User: The target is a type II toxin-antitoxin system VapC family toxin from Actinomycetaceae: MLLYFDTSAIVKLMRDEAETAALHRFMQSEPNIYFTCDLSRTEIGRVAIRQQLDPAIVAQTVGVFDILTLDTETYNQAASLLHPFLRSLDAIHLASALELGSELDGVVTYDDRMREAAHDCGLQVFSPR

The starting nanobody, numbered sequentially, is: QWQLVESGGGLVQAGGSLRLSCTASGFTSGIRMIAWYRQTAGNEREWVAFIQGLGLDNYAKSVKGRFTISRDNAKNTVYLQMNSLKPEDTAVYYCATAGRDERGRFTEHWGQGTPVTVSS

Folding the sequences together gives this model.
């Protein structure tokens, strides 16, 4: 499958959380290709600093993903999403995921607002637990 | 431009071992998922092992405990160590990955295949 991860899912790969084992089993069930966007580099780096994680985990985690470039069209699409409670960073993630078009098989997220917004856009949503 | 080249296939007796290699060129960034597939005549390709970052590798049930996947990042090479080979392991073995080209188009990349024959 081609799967887009937002930061709520990526963080579970950086440290052991309640859902980490289920997420690992999901990623190990078949050979998949994983996407995220450039915003995730910043968000992951900020998480690693706040939680005093080994800096090597940032590079190791980023290496799992094909990184989508953010451009003006991505930001404009994010601004236009018709979800009033969707936060700006989640809107950027969703806009990036939508740029993959029909090739995208789903979104992996644990954020309820992102789950609902992605589902309303017709995307399959995964939150392994 | 991504290119994958398999080697190490051949003829071996049942119970023997082979080591397949998949050398990648055109990798410019990051550790990616690389999978070994096999295909028998008249059947679709099936995955047998894959390696990805964070140690999240896995094996098909039919080969688990007998096959080991590993990589050498310095050589851009992924290995499939195949031990305790059985006649049913006879197939053409392919390594595969996927990614975006320089124009951003998603593409799958397959090696040419390396034949493995296990005689009884």
């Amino acid at each position: 499958m081609l799967l887009y991860f937002d930061t709520s899912a990526i963080v579970k790969l950086m440290r052991d959380e309640a859902e980490t084992a289920a997420l690992h089993r999901f990623m190990q069930s078949e050979p998949n290709i994983y996407f995220t966007c450039d915003l995730s580099r910043t968000e992951i780096g900020r998480v690693a600093i706040r939680q005093q994680l080994d800096p090597a985990i940032v590079a190791q985690t980023v290496g799992v993903f094909d990184i989508l470039t953010l451009d003006t069209e991505t930001y404009n699409q994010a601004a236009s999403l018709l979800h009033p409670f969707l936060r700006s960073l989640d809107a950027i993630h969703l806009a990036s995921a939508l740029e993959l078009g029909s090739e995208l098989d789903g979104v992996v997220t644990y954020d309820d607002r992102m789950r609902e917004a992605a589902h309303d856009c017709g995307l399959q949503v995964f939150s392994p637990r | 431009q991504w290119q994958l080249v398999e080697s190490g296939g051949g003829l071996v007796q049942a119970g023997g071992s082979l080591r397949l290699s998949c050398t990648a060129s055109g990798f410019t960034s990051g550790i990616r998922m690389i999978a070994w597939y096999r295909q028998t005549a008249g059947n679709e390709r099936e995955w047998v092992a894959f390696i990805q970052g964070l140690g999240l590798d896995n094996y098909a049930k039919s080969v688990k405990g007998r096959f080991t996947i590993s990589r050498d990042n310095a050589k851009n090479t992924v290995y499939l160590q195949m031990n305790s080979l059985k006649p049913e392991d006879t197939a053409v073995y392919y390594c595969a990955t996927a990614g975006r080209d320089e124009r951003g188009r998603f593409t799958e990349h397959w090696g040419q295949g390396t034949p493995v024959t296990v005689s009884s």

All structures and binding effects here come from computation, not measurement.

What does changing the binder's phenylalanine 50 to aspartate do?

Model: Predicted affinity falls sharply. Phe50, in CDR2, rests against the target's Gln28, Glu30 and Pro31, whereas the aspartate design has no reliable placement. It probably loses nonpolar contact while bringing a negative charge near Glu30.

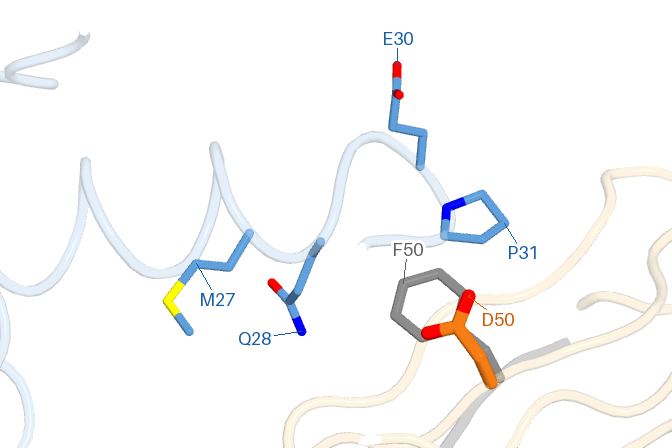
Phenylalanine 50 (gray) to aspartate (orange), with target Gln28, Glu30 and Pro31 in blue. Dashes in these pictures mark polar contacts in a single prediction; the text counts only contacts that most of the models share.

User: What about arginine 32 to lysine with aspartate 57 to alanine?

Model: This design is a much poorer predicted binder. In CDR1, Arg32 forms a salt bridge with target Asp66, while lysine lies against target Phe65 instead. CDR2 position 57 keeps its backbone hydrogen bond to target Gln28, but binder Gln52 loses its bond to target Met27. The missing salt bridge is a plausible cause, though neither edit is isolated.

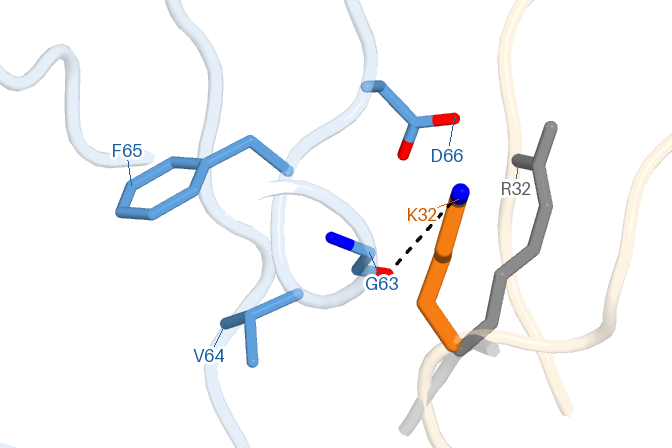
Arginine 32 to lysine, near target Phe65 and Asp66.

User: And isoleucine 31 to leucine with phenylalanine 50 to tyrosine?

Model: Computed binding goes down steeply. Ile31 in CDR1 has no steady target contact, and Phe50 covers target Gln28, Glu30 and Pro31. An added hydroxyl may suit that patch badly, but the new contacts are uncertain and either edit could matter.

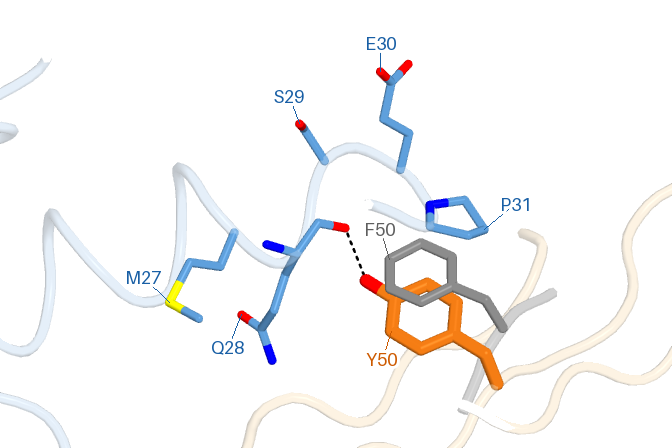
Phenylalanine 50 to tyrosine, beside target Gln28, Glu30 and Pro31.

User: How do glycine 30 to serine and glutamine 52 to aspartate fare?

Model: Predicted affinity rises, making this the current lead. Where glycine has no lasting contact, Ser30 in CDR1 touches target Val64, Phe65 and Asp66 and hydrogen-bonds to Asp66. CDR2 position 52 trades a hydrogen bond to the target's Met27 backbone for one to Tyr34. Together these gains seem to outweigh the contacts that binder Ala35 and Trp47 lose around target Pro31.

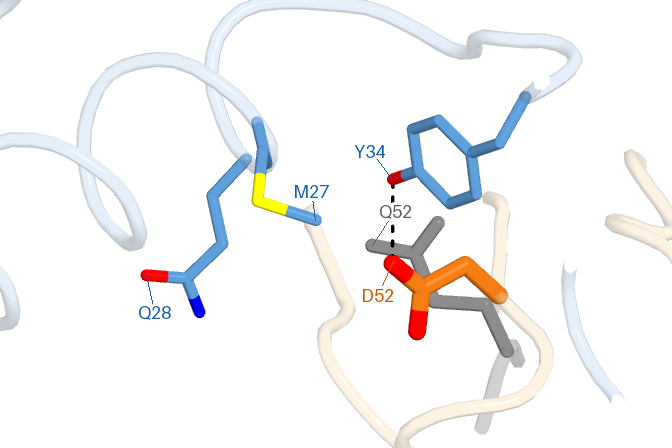
Glutamine 52 to aspartate, with target Met27, Gln28 and Tyr34.

User: On that lead, what about leucine 56 to serine and alanine 98 to isoleucine?

Model: The pair is predicted to destabilize the complex severely. Leu56 in CDR2 lies on target His24, Met27 and Gln28, and Ala98 in CDR3 meets target Ile33. No dependable pose emerges. Serine may cover too little of the helix, or isoleucine may crowd its site.

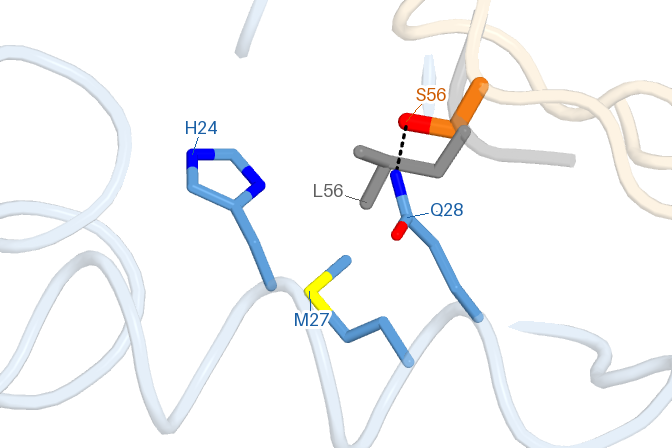
Leucine 56 to serine, beside target His24, Met27 and Gln28.

User: And phenylalanine 50 to leucine?

Model: This is a better predicted binder and becomes the current lead, retaining Ser30 and Asp52. Of the ring's target partners, Leu50 keeps only Gln28, and the nanobody shifts. Binder Ser30 adds a backbone hydrogen bond to target Asp66, Met33 leaves target Ile33 and gains Gln28 and Glu30, and Asp52 bonds to target Gln28 instead of Tyr34. A smaller nonpolar side chain may let the neighboring loops settle better.

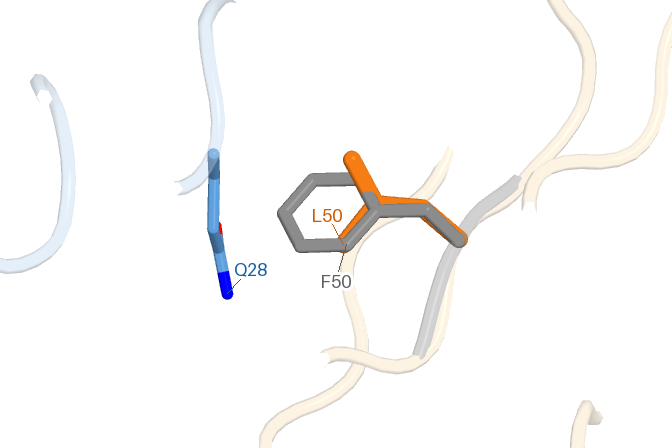
Phenylalanine 50 to leucine near target Gln28, with the old binder laid onto the new pose.

User: What happens with asparagine 58 to leucine and glutamate 108 to phenylalanine?

Model: The combination is computed to be highly unfavorable. Asn58 in CDR2 hydrogen-bonds to target Gln28, and Glu108 in CDR3 touches target Pro31. The new arrangement is unresolved. Leucine's side chain cannot make that bond, though the added ring could also be responsible.

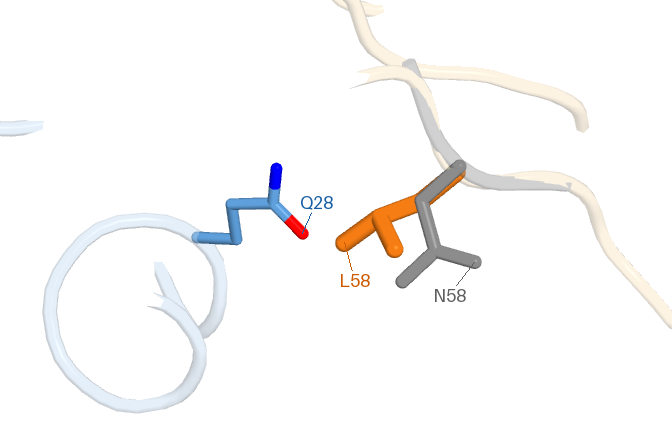
Asparagine 58 to leucine near target Gln28, overlaid on the earlier pose.

User: How about leucine 54 to asparagine?

Model: Predicted affinity falls a long way. Leu54 in CDR2 sits against target Thr61 and Val64, with a backbone hydrogen bond to Gln60. The asparagine design finds no clear position, suggesting that this helical patch prefers a nonpolar partner.

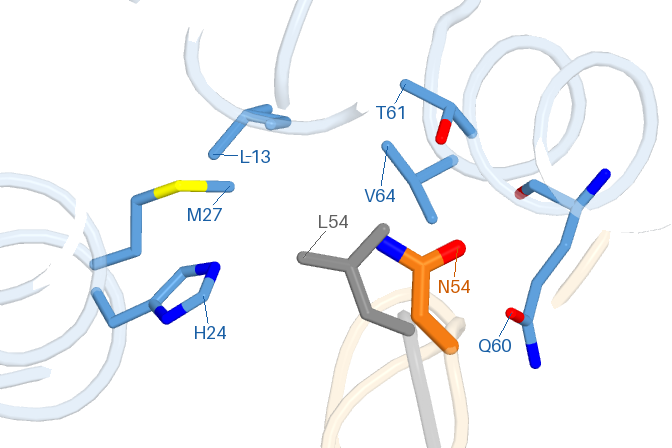
Leucine 54 to asparagine on the earlier pose, with target Gln60, Thr61 and Val64.

User: And leucine 56 to phenylalanine with arginine 100 to tyrosine?

Model: Computed binding goes down drastically. Leu56 touches target His24 and makes a backbone hydrogen bond to Gln28, while Arg100 in CDR3 lies across target Leu2, Ile33 and Phe35. Either rigid ring might fit poorly, but there is no trustworthy pose to show which.

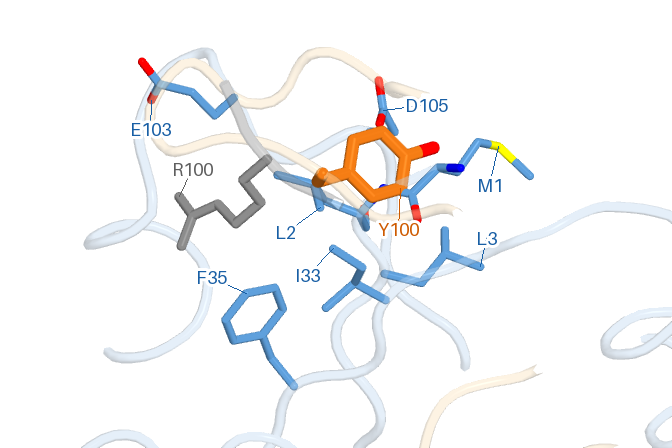
Arginine 100 to tyrosine on the earlier pose, near target Leu2, Ile33 and Phe35.

User: What do isoleucine 31 to histidine and alanine 98 to phenylalanine do?

Model: They give a far poorer predicted binder. In the current lead, Ile31 bonds backbone to backbone with target Gly63, and Ala98 nestles against target Pro31, Asn32 and Ile33. Phenylalanine may overfill alanine's space, although the new contacts are unknown and histidine could contribute.

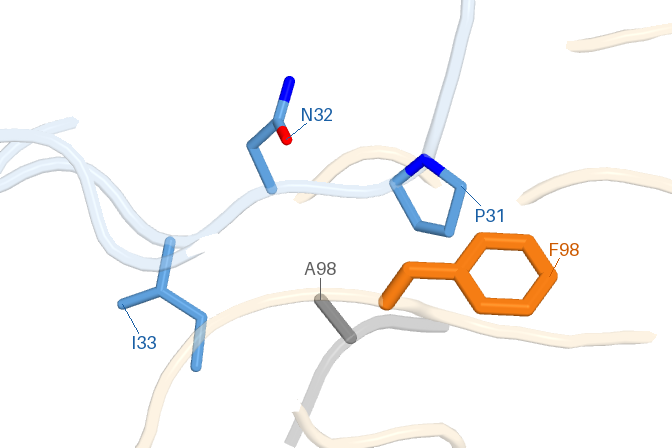
Alanine 98 to phenylalanine on the earlier pose, with target Pro31, Asn32 and Ile33.

User: What about leucine 50 to tyrosine?

Model: The edit is predicted to destabilize the complex greatly. Leu50 contacts target Gln28, while the tyrosine design has no settled placement. Restoring a ring and adding a hydroxyl plausibly spoils the fit that leucine allows.

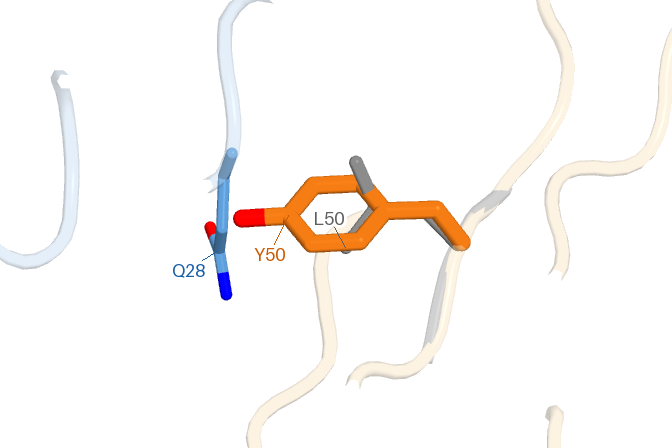
Leucine 50 to tyrosine beside target Gln28, on the earlier pose.

User: And leucine 50 to threonine with glutamate 108 to methionine?

Model: Predicted affinity falls heavily. Leu50 and Glu108 touch target Gln28 and Pro31 respectively, and their replacements cannot be placed reliably. Threonine may be too short and polar, but its effect is inseparable from methionine's.

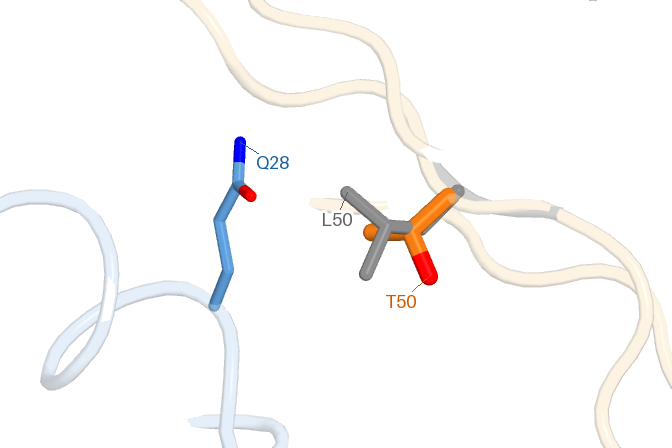
Leucine 50 to threonine on the earlier pose, near target Gln28.

User: How does leucine 50 to phenylalanine do alongside glycine 53 to phenylalanine?

Model: The result is computed to be strongly unfavorable. Leu50 meets target Gln28, while Gly53 in CDR2 only grazes target Val64. The new design lacks a clear pose. Earlier designs dock with Phe50, so bulk at position 53 may compound the cost of giving up leucine.

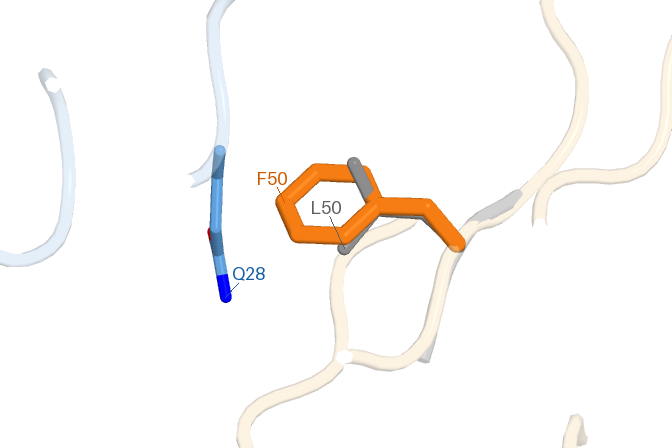
Leucine 50 to phenylalanine by target Gln28, overlaid on the earlier pose.

User: What about methionine 33 to leucine with arginine 100 to tyrosine?

Model: Computed binding goes down sharply. Met33 in CDR1 spans target Gln28, Glu30 and Pro31, and Arg100 covers target Leu2, Ile33 and Phe35. Both edits replace long, flexible side chains, possibly losing reach, but the resulting geometry is uncertain.

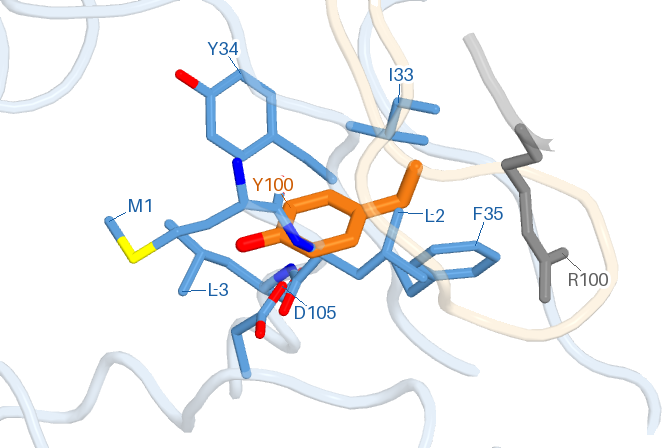
Arginine 100 to tyrosine with target Leu2, Ile33 and Phe35, on the earlier pose.

User: And phenylalanine 106 to leucine?

Model: That makes a much poorer predicted binder. Phe106 in CDR3 presses against target Met1, Leu2 and Pro31, and leucine yields no convincing pose. Nonpolar character alone seems insufficient here, so the ring's broad face probably matters.

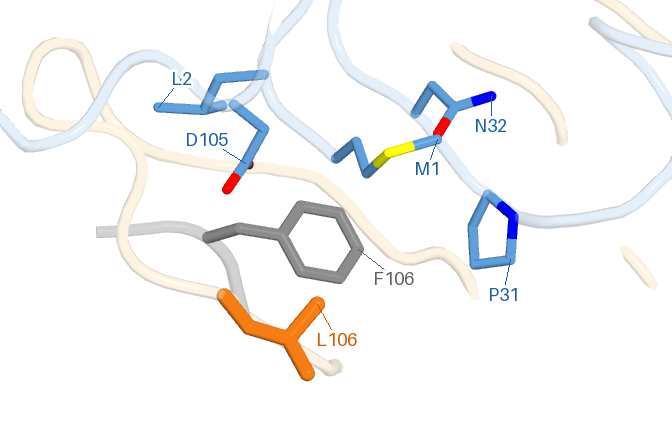
Phenylalanine 106 to leucine on the earlier pose, near target Met1, Leu2 and Pro31.

User: What does arginine 100 to tyrosine do by itself?

Model: Predicted affinity falls steeply. Arginine's contacts with target Leu2, Ile33 and Phe35 give way to an undefined interface. Its flexible chain may follow these strands better than a ring can. This edit could explain both earlier losses that include it, leaving its partner edits unjudged.

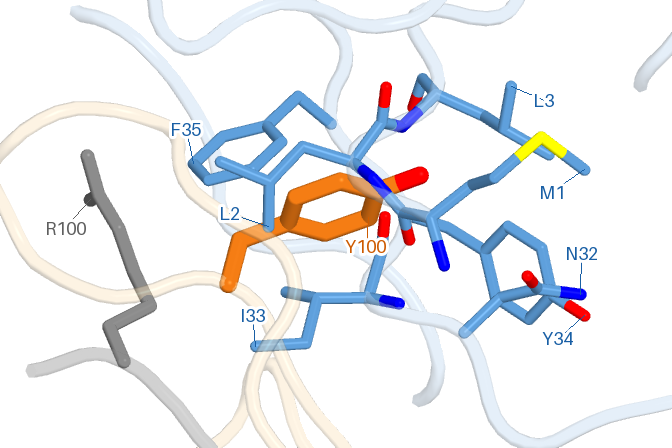
Arginine 100 to tyrosine overlaid on the earlier pose, beside target Leu2, Ile33 and Phe35.

User: How about leucine 56 to threonine and phenylalanine 106 to methionine?

Model: Together they are predicted to destabilize the complex badly. Leu56 contacts target His24 and Gln28, and Phe106 contacts target Met1, Leu2 and Pro31. The replacements have no reliable contacts to compare, but reduced nonpolar surface at either site is a reasonable explanation.

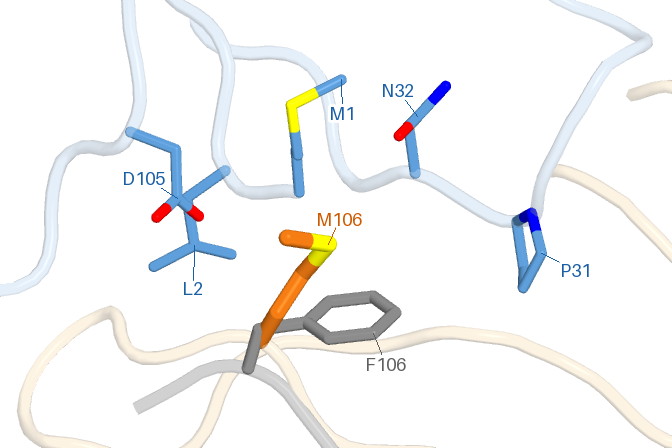
Phenylalanine 106 to methionine near target Met1, Leu2 and Pro31, on the earlier pose.

User: And methionine 33 to lysine with alanine 98 to isoleucine?

Model: This pair is computed to be very unfavorable. Met33 and Ala98 both meet the target around Pro31, and the edited nanobody has no dependable placement. Lysine might bury a charge, or isoleucine might need more room than the site offers.

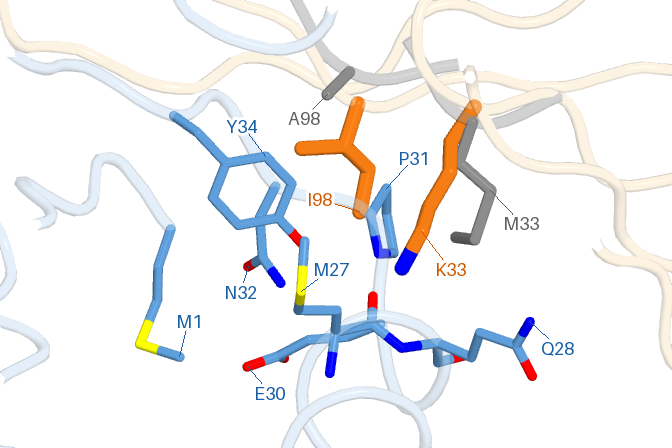
Methionine 33 to lysine and alanine 98 to isoleucine on the earlier pose, with target Gln28, Glu30, Pro31 and Asn32.

User: Which design is best overall?

Model: The best predicted binder carries glycine 30 to serine, phenylalanine 50 to leucine and glutamine 52 to aspartate, and its interface is modelled with confidence: QWQLVESGGGLVQAGGSLRLSCTASGFTSSIRMIAWYRQTAGNEREWVALIDGLGLDNYAKSVKGRFTISRDNAKNTVYLQMNSLKPEDTAVYYCATAGRDERGRFTEHWGQGTPVTVSS

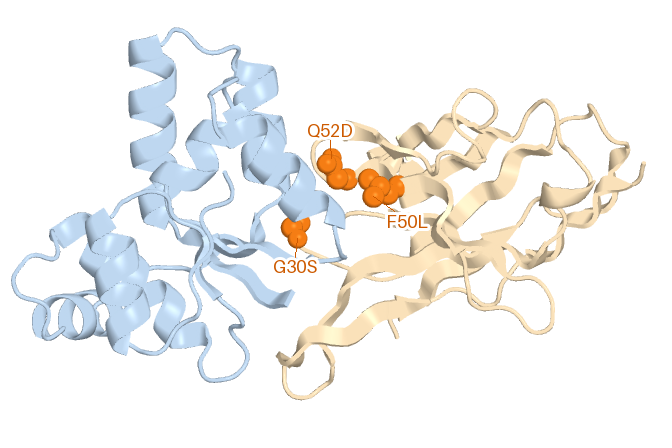
The whole final complex, with the target pale blue, the binder pale orange and the side chains changed from the start as orange spheres.

User: What does this target want from a binder?

Model: The predictions favor polar partners for target Asp66 and Gln28. Binder Ser29 and Ser30 hydrogen-bond to Asp66 and Arg32 forms a salt bridge with it, while binder Asp52 and Asn58 hydrogen-bond to Gln28.

Around those bonds, they favor well-fitted nonpolar contact. Single edits support binder Leu50 against target Gln28, Leu54 against target Thr61 and Val64, long Arg100 across target Leu2, Ile33 and Phe35, and aromatic Phe106 against target Met1, Leu2 and Pro31. Paired edits suggest, less firmly, keeping the binder's flexible Met33, nonpolar Leu56 and small Gly53 and Ala98.

The predictions argue against aspartate or tyrosine at binder position 50, asparagine at 54, tyrosine at 100 and loss of the ring at 106.